How does a small protein hold on to a surface that mixes greasy side chains, charged groups and backbone in need of hydrogen bonds? That is the problem posed by this site on a PRC-barrel domain-containing protein, where strands, loops and helices all contribute. The binder is an 89-residue minibinder, and each trial mutates the running best and is compared with it. Every structure and outcome here is a computed view of the interface, with nothing measured in a lab.

Target sequence: MERLSLKNTLLGIDIIQNGRLVAMDLNENQILGLVNDKMAKIIVTPIGGQGYIFGRGNQQLSPNVIKKVGVENVIVIATQNKLSSLKREPLLVDTGDTEVDNMLRGYMSVVTGYREKMIYMVV

Starting binder: SSNNNINPQIVDKYESKEELKELLKIVFGMAGLEGLPEEVFEFLASLAEIKDEEEAERLFKEKFGKELEEKDYNVDGIFELFYKLTKNQ

Here is the predicted structure of the unmutated complex.
């Protein structure tokens, strides 16, 4: 198992620090204890046919973690295949916290390496 | 539960060019960019010290822009992902 590669985990949040995986399968309190305020980045991909970036199948990150990191430090990436499956529909959020959801809503670029970047509405 | 989606990742700080290079490889792999030449990651990591985004972008495009465009890469997207990962670090 590579220390510097993404893990094939189905159940948890991985922490990448100093260029390597340092923690796996953490709960909220463990994540909050490890993450520096406003210094970390959250990397997410849209999930499912509806394109949730938080909530539904992407519910591993609590609104408290998102607030600690800061919504300005959320980076949405996708492969070209994922973008095709979204059919230009809006991305969705349901963090369980209306304040955090509202902070995420608006226009957001989805970064990909193989075509021009796409601007998506987050609702 | 059995699809190929990548779990959300939290990326904390890096302390050296080598650590940033390895971080870039990990994150770019999530976007399907693991095939970029090693020298691209090395050069991007060297650009992290440049505070002026426009200057860093100009240098990147000068060195790799044509090569990457010829291979159908999104050069703007590559630089944007790099910049988002490194700003405020």
């Amino acid at each position: 198992m590579e220390r510097l590669s993404l893990k094939n985990t189905l159940l948890g949040i991985d922490i990448i620090q100093n260029g390597r995986l340092v923690a796996m399968d953490l709960n909220e309190n463990q994540i909050l204890g490890l993450v520096n305020d406003k210094m970390a980045k959250i990397i997410v991909t849209p999930i499912g046919g509806q394109g949730y970036i938080f909530g539904r199948g992407n519910q591993q990150l609590s609104p408290n973690v998102i607030k600690k990191v800061g919504v300005e430090n959320v980076i949405v990436i996708a492969t070209q295949n994922k973008l095709s499956s979204l059919k230009r529909e809006p991305l969705l959020v349901d963090t369980g916290d209306t304040e955090v959801d509202n902070m995420l809503r608006g226009y957001m670029s989805v970064v990909t390496g193989y075509r021009e970047k796409m601007i998506y509405m987050v609702v | 539960s059995s699809n190929n989606n990548i779990n959300p990742q939290i990326v904390d700080k890096y302390e050296s060019k080598e650590e940033l290079k390895e971080l870039l490889k990990i994150v770019f792999g999530m976007a399907g960019l693991e095939g970029l030449p090693e020298e691209v990651f090395e050069f991007l990591a060297s650009l992290a010290e440049i505070k002026d985004e426009e200057e860093a972008e100009r240098l990147f495009k000068e060195k790799f822009g044509k090569e990457l465009e010829e291979k159908d890469y999104n050069v703007d997207g590559i630089f944007e992902l790099f910049y988002k990962l490194t700003k405020n670090q």

## Trial 1: Position 12

With Asp12Leu, the modelled interface improves greatly, and the variant becomes the running best. Position 12 lies on the binder's strand, which pairs with target backbone. The aspartate hydrogen-bonds to target Gln17. Leucine gives up that bond but still rests against Gln17, keeps the backbone pairing with target Ile16 and adds contact with target Ile15. A hydrocarbon probably suits this spot better than a carboxylate, which is costly to pull out of water.

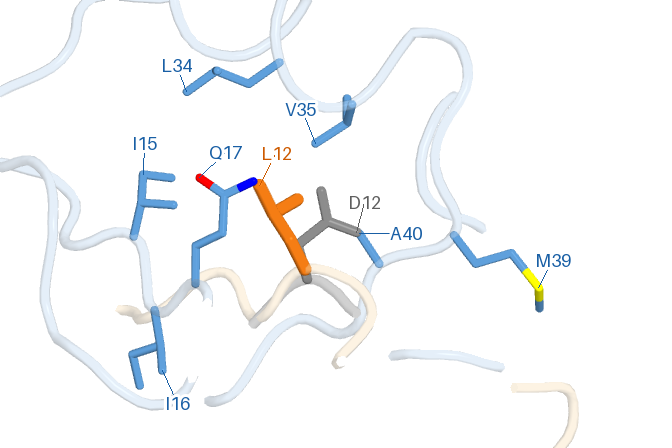
Asp12Leu, with the old side chain in gray, the new one in orange, and target residues including Ile15, Gln17 and Leu34 in blue. Throughout, dashed lines are the polar contacts of just the one model drawn; a bond that most other predictions lack is treated as absent in the text.

## Trial 2: Neighbours on the first helix

Glu22Asn/Leu23Ser is predicted to be helpful, and both mutations are carried forward. Asn22 sits against target Gly19 as the glutamate does, but without the charge. Leu23 leans on target Ile16, whereas the smaller serine only grazes target Ile16 and Gly19. These contacts do not explain the gain, and neither mutation can be credited alone.

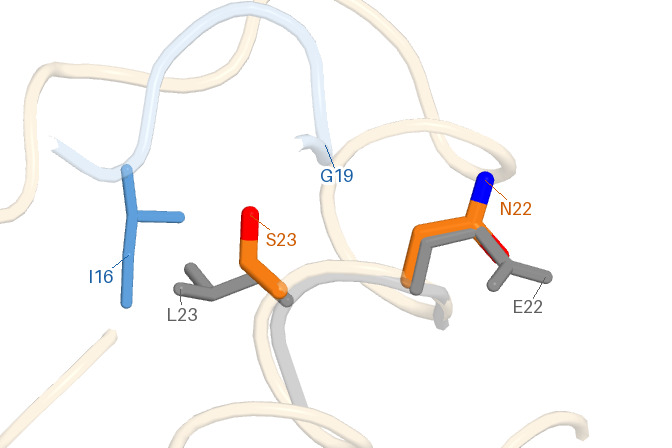
Glu22Asn/Leu23Ser beside target Ile16 and Gly19.

## Trial 3: An aromatic ring at 12

Leu12Phe is predicted to be very harmful, so leucine stays. The leucine fits among target Ile15, Gln17 and Leu34, while the phenylalanine variant cannot be placed reliably on the target. Both residues are hydrophobic, which suggests that size and shape matter too: a rigid ring may not fit this space.

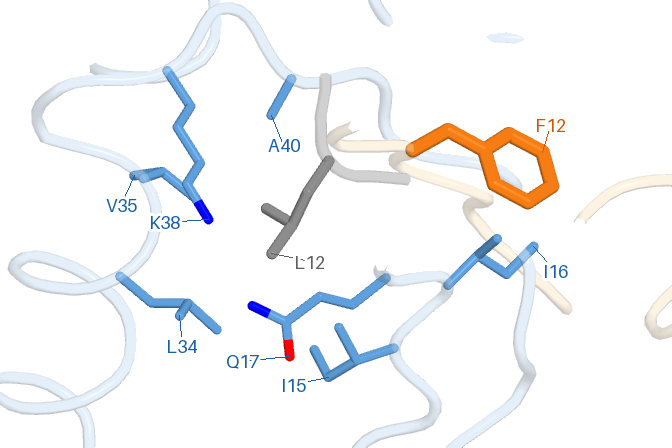
Leu12Phe laid onto the earlier design's pose, near target Ile15, Gln17 and Leu34.

## Trial 4: Two aspartates and a proline

The modelled interface deteriorates sharply with Leu12Asp/Ala48Pro/Asn74Asp. Asp12 trades leucine's packing for a hydrogen bond to target Asn36. In a binder loop, Asp74 lacks asparagine's bonds to the backbone of target Thr112 and Arg115. Position 48 makes no lasting target contact, though proline could disturb the second helix. Undoing the first trial's mutation is a likely cause, and the others may add to it.

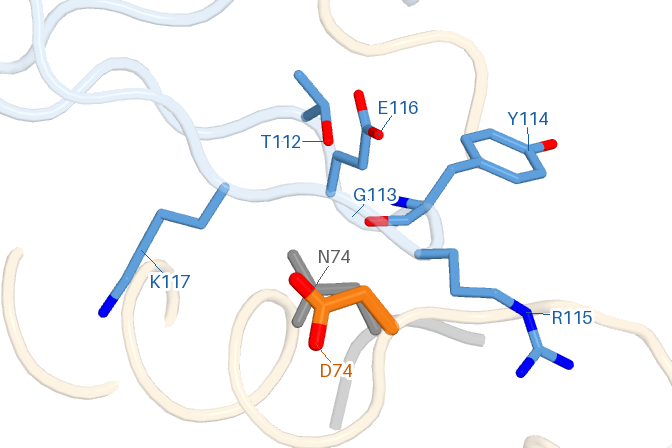
Asn74Asp beside the target stretch from Thr112 to Lys117.

## Trial 5: Positions 11, 26 and 80

Val11Leu/Ile26Glu/Glu80Trp is predicted to be harmful. On the strand, Leu11 retains valine's contacts with target Ile16 and Ile43. On the first helix, Glu26 forms a salt bridge with target Arg3 in place of packing against target Ile16, Arg20 and Leu21. On the fourth helix, Trp80 lies against target Ser109, Val111 and Lys117 but loses the hydrogen bond to that serine. Either exchange could be responsible.

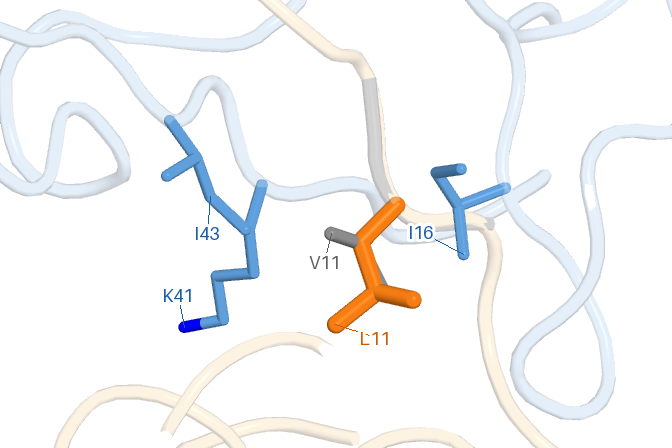
Val11Leu with target Ile16, Lys41 and Ile43.

## Trial 6: Two isoleucines

Ile6Arg/Ile10Leu is predicted to be harmless but brings no gain, so the running best stands. In the binder's opening loop, position 6 swaps contact with target Thr45 for a salt bridge to target Asp14. Leu10 preserves the strand's backbone bonds and its packing with target Ile15 and Leu61, touching target Val35 instead of Ile13. A similar aliphatic side chain appears acceptable here.

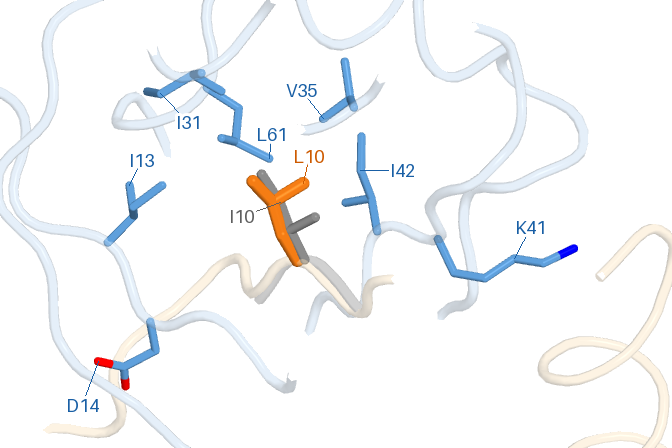
Ile10Leu among target Ile13, Ile31, Val35 and Leu61.

## Trial 7: Three smaller side chains

The modelled interface improves with Gln9Ala/Glu19Asp/Tyr73His, and all three mutations join the running best. On the strand, Ala9 loses glutamine's hydrogen bond to target Asp14 but still touches it, and now packs against target Ile43 as well. Asp19, on the first helix, maintains contact with target Asn18. In a loop, His73 gives up tyrosine's contact with target Tyr114 and just brushes target Arg115. The added nonpolar contact at position 9 may help, but its effect is not isolated.

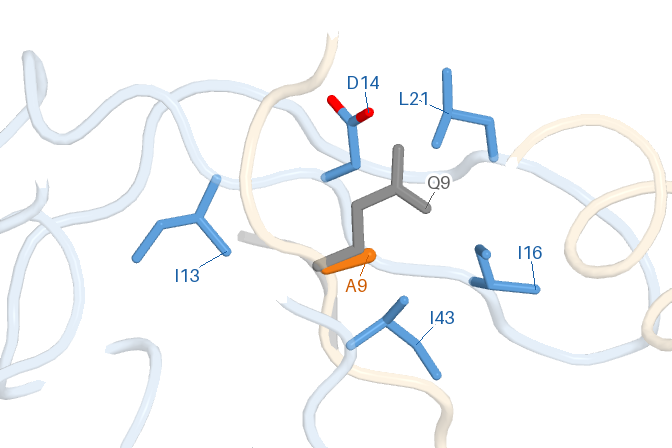
Gln9Ala near target Asp14, Ile16 and Ile43.

## Trial 8: Positions 30 and 31

Under Met30Val/Ala31Trp, the modelled interface deteriorates. Met30 reaches from the first helix to target Ile43 and Ile77, while the shorter valine makes no consistent contact. Trp31 keeps alanine's contact with target Ile77 and adds target Val111, which binder Leu81 stops touching. The big ring may simply displace existing packing without making up for the missing methionine.

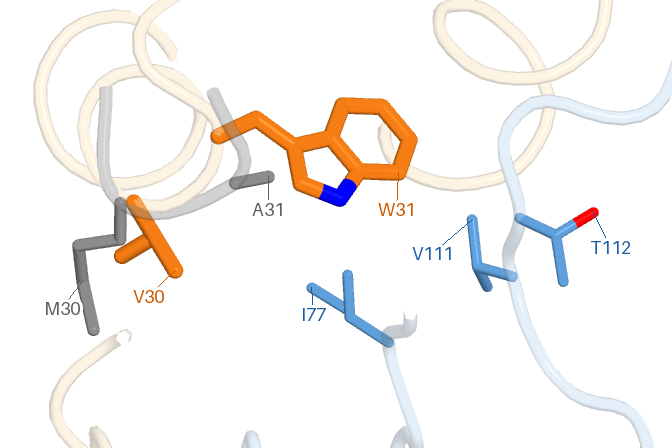
Met30Val/Ala31Trp near target Ile77, Val111 and Thr112, with the old binder laid onto the new pose.

## Trial 9: An amide at 10

Ile10Asn on its own is predicted to be very harmful. Ile10 nestles against target Ile13, Ile15 and Leu61 while its backbone pairs with target Asp14 and Ile16. Asparagine holds none of these contacts, and the binder shifts on the target. A polar amide is presumably a poor match for these oily neighbours, and the backbone pairing seems to depend on the side chain settling among them.

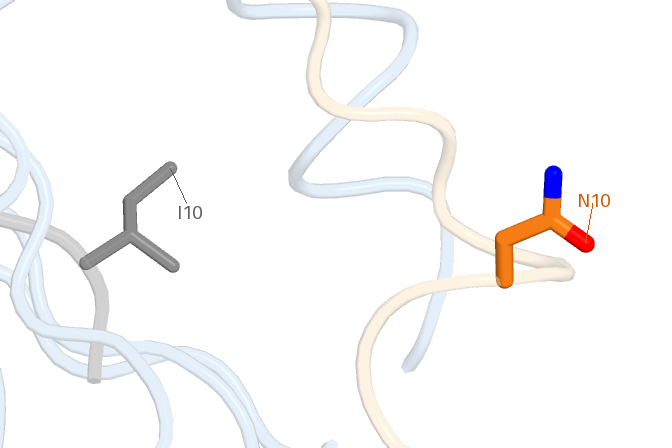
Ile10Asn, with the old binder laid onto the new pose and no target residue close enough to draw.

## Trial 10: Arginine at 85

The modelled interface deteriorates severely with Leu85Arg. From the fourth helix, Leu85 rests on target Lys41 and Ile75. With arginine, no dependable arrangement of the complex emerges. A plausible reason is that the longer, positive side chain would have to sit beside both a hydrophobic isoleucine and a lysine of like charge.

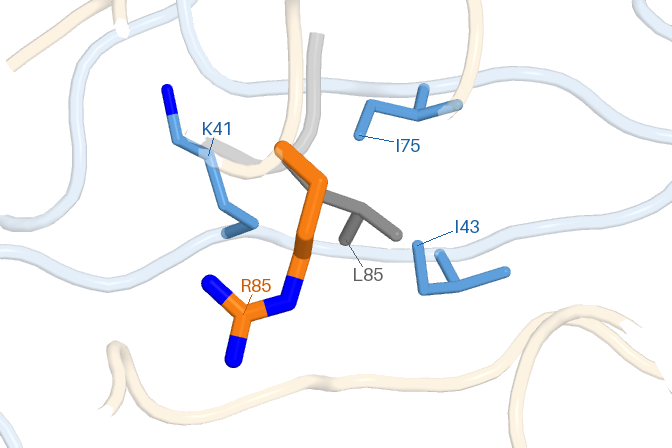
Leu85Arg laid onto the earlier design's pose, beside target Lys41, Ile43 and Ile75.

## Trial 11: Alanine at 8

Pro8Ala leaves the modelled interface essentially unchanged and is not kept. Just before the strand, proline touches target Gln60 and Leu61 and makes a backbone bond to target Asp14. Alanine makes only glancing contacts, but binder Ile6 gains packing and binder Asn7 gains a backbone bond to target Thr45. The loop may adjust enough to compensate.

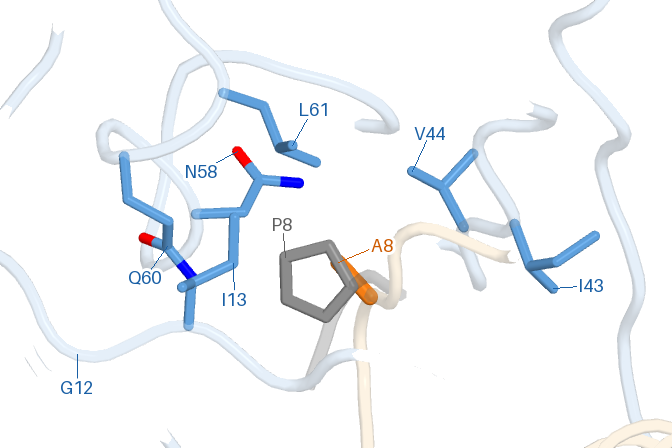
Pro8Ala near target Val44, Asn58, Gln60 and Leu61.

## Trial 12: Positions 10, 11 and 85

Ile10Asp/Val11Phe/Leu85Ile is predicted to be highly harmful. The variant has no trustworthy placement, so only the old contacts offer clues. Aspartate brings charge to the position facing target Ile13, Ile15 and Leu61. Phenylalanine adds bulk where valine meets target Ile16 and Ile43, and isoleucine changes the branching next to target Lys41 and Ile75. Given Ile10Asn, the aspartate is a natural suspect, though all three may contribute.

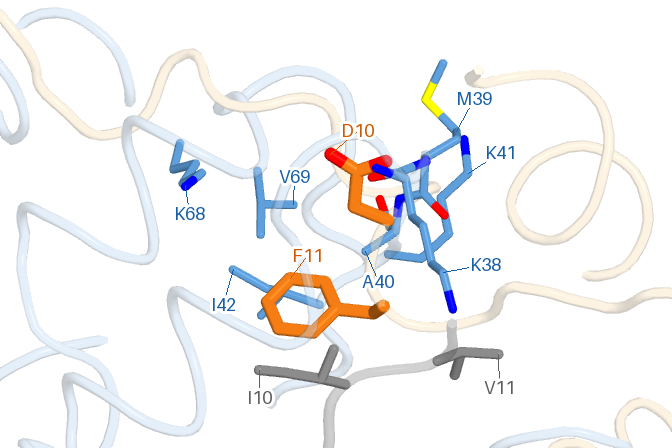
Ile10Asp/Val11Phe laid onto the earlier design's pose, with target Met39, Ala40, Lys41 and Ile42.

## Trial 13: Positions 10 and 87

With Ile10His/Lys87Gln, the modelled interface deteriorates badly. The binder shifts, and His10 pairs with the backbone of target Ile43 instead of Asp14 and Ile16. It touches those two residues but abandons isoleucine's hydrophobic partners. In the binder's tail, Gln87 loses a backbone hydrogen bond to target Lys41. The result again fits a need for an aliphatic residue at 10, although the mutations are not separated.

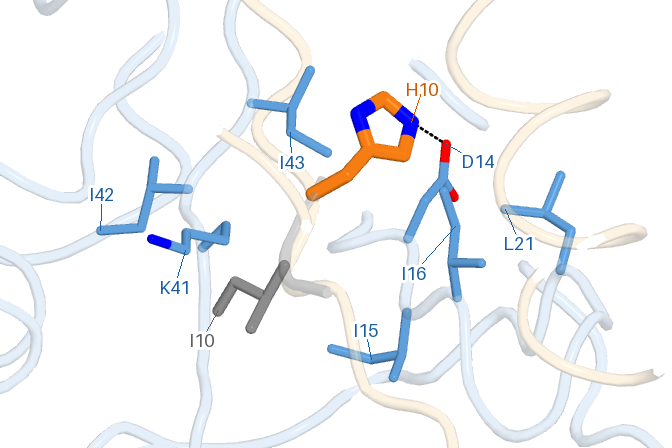
Ile10His with target Asp14, Ile16 and Ile43.

## Trial 14: Two loop positions

Pro8His/Leu33Thr is predicted to be harmful. His8 keeps the backbone bond to target Asp14 and exchanges proline's partners for others, including target Leu11, Ile13, Val44 and Ile47. Position 33 only skims the target around Gly113, before and after. The contacts give no clear explanation, though placing a polar ring among hydrophobic groups may carry a cost.

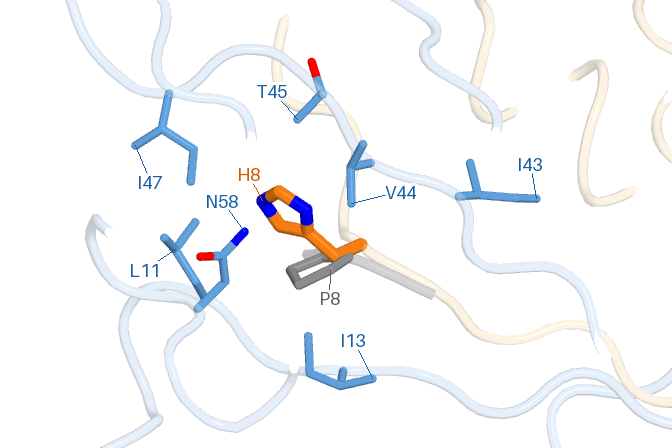
Pro8His among target Leu11, Ile13, Val44 and Ile47.

## Trial 15: Positions 72 and 81

Asp72Asn/Leu81Arg makes the modelled interface deteriorate steeply. Neutralizing binder loop residue Asp72 removes its salt bridge to target Arg115. On the fourth helix, Arg81 still touches target Val111, but brings a charge to a nonpolar contact. Binder Asn74 also loses its bond to the backbone of target Thr112. Both mutations make the binder more positive, and either could account for the decline.

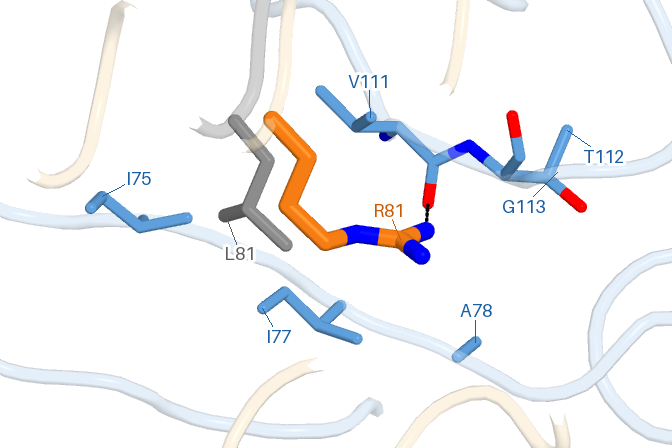
Leu81Arg near target Ile75, Ile77 and Val111.

## Trial 16: Three aspartates

Ile10Asp/Leu12Asp/Asn74Asp is predicted to be severely harmful. No convincing bound arrangement is found. The two strand residues that pack against target Ile15 both become charged, probably making them hard to bury. Position 74 also loses the amide that can donate hydrogen bonds to the backbone of target Thr112 and Tyr114.

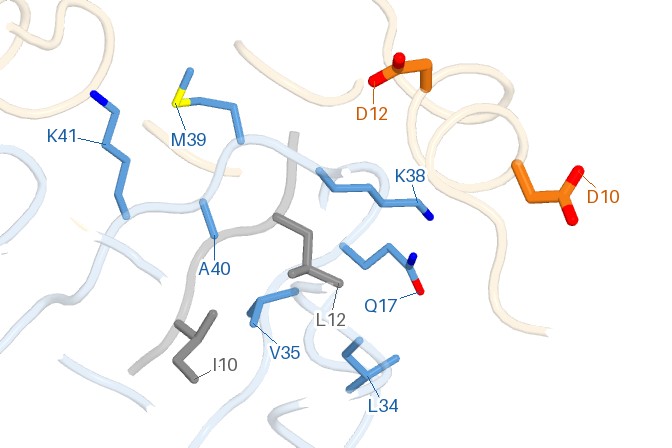
Ile10Asp/Leu12Asp laid onto the earlier design's pose, near target Gln17, Leu34 and Val35.

## Trial 17: Two aromatic residues

A large deterioration of the modelled interface follows Ser23Phe/Asp72Trp. In the running best, Ser23 hydrogen-bonds to the backbone of target Gly19. Phenylalanine has no hydroxyl to do so and makes only faint contact. Trp72 lies against target Tyr114 but forfeits the salt bridge to target Arg115. The added bulk apparently does not repay the lost polar interactions, though each mutation's share is unknown.

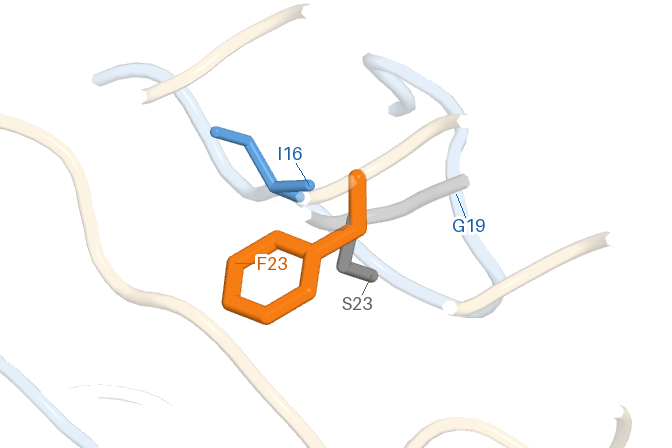
Ser23Phe beside target Ile16 and Gly19.

## Trial 18: Positions 6, 7 and 85

Ile6Asn/Asn7Pro/Leu85Ile is predicted to be very harmful. The binder's placement changes: position 6 moves from target Thr45 to Asn58, and position 7 leaves target Gly12 for a patch including Val44 and Ile47. The backbone bond from binder Pro8 to target Asp14 gives way to one from binder Ala9, while Ile85 scarcely reaches target Lys41 and Ile75. Altered strand pairing, looser helix packing or both may be to blame.

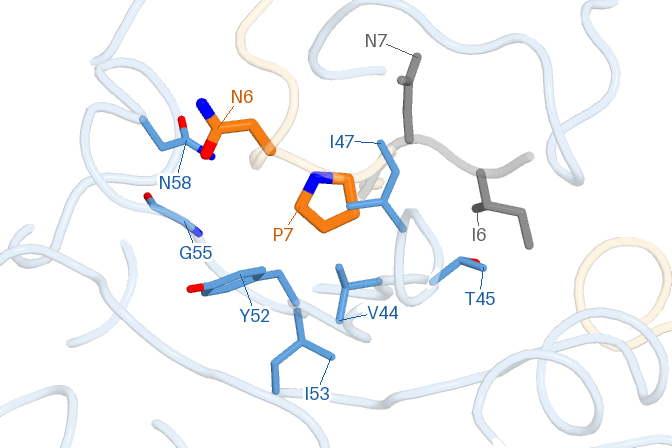
Ile6Asn/Asn7Pro near target Val44, Thr45, Ile47 and Asn58, with the old binder laid onto the new pose.

## What this target wants

The best design overall comes from trial 7. It carries Gln9Ala/Asp12Leu/Glu19Asp/Glu22Asn/Leu23Ser/Tyr73His, and its confidently modelled interface is greatly improved over the start.

Final binder: SSNNNINPAIVLKYESKEDLKNSLKIVFGMAGLEGLPEEVFEFLASLAEIKDEEEAERLFKEKFGKELEEKDHNVDGIFELFYKLTKNQ

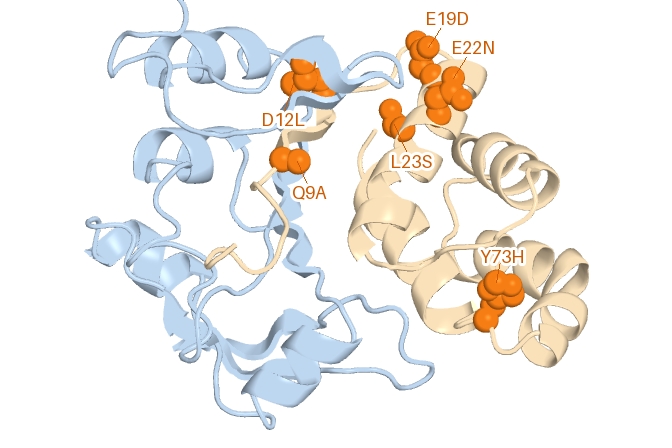
The whole final complex, with the target in pale blue, the binder in pale orange and side chains that differ from the start as orange spheres.

The predictions favor a binder strand, positions 9 to 12, that pairs with the backbone of target Asp14, Ile16, Lys41 and Ile43 and covers nearby isoleucines with aliphatic side chains. The clearest evidence is at binder positions 10 and 12. Position 10 suits isoleucine and appears to accept leucine, while every variant with a polar residue there fares far worse. At 12, leucine is strongly preferred to both aspartate and phenylalanine.

On the binder's helices, the predictions favor Leu85 against target Lys41 and Ile75. Combined mutations suggest, less directly, keeping binder Ile26, Met30 and Leu81 for nonpolar packing. They also support retaining the polar links from binder Ser23 to target Gly19, binder Asp72 to target Arg115, and binder Asn74 to the target backbone at Thr112 and Tyr114.

The binder's opening loop has some latitude, tolerating alanine at 8, though variants that shift the binder's placement fare poorly. Above all, the predictions argue against polar side chains at 10, a carboxylate or a bulky ring at 12, and arginine at 85.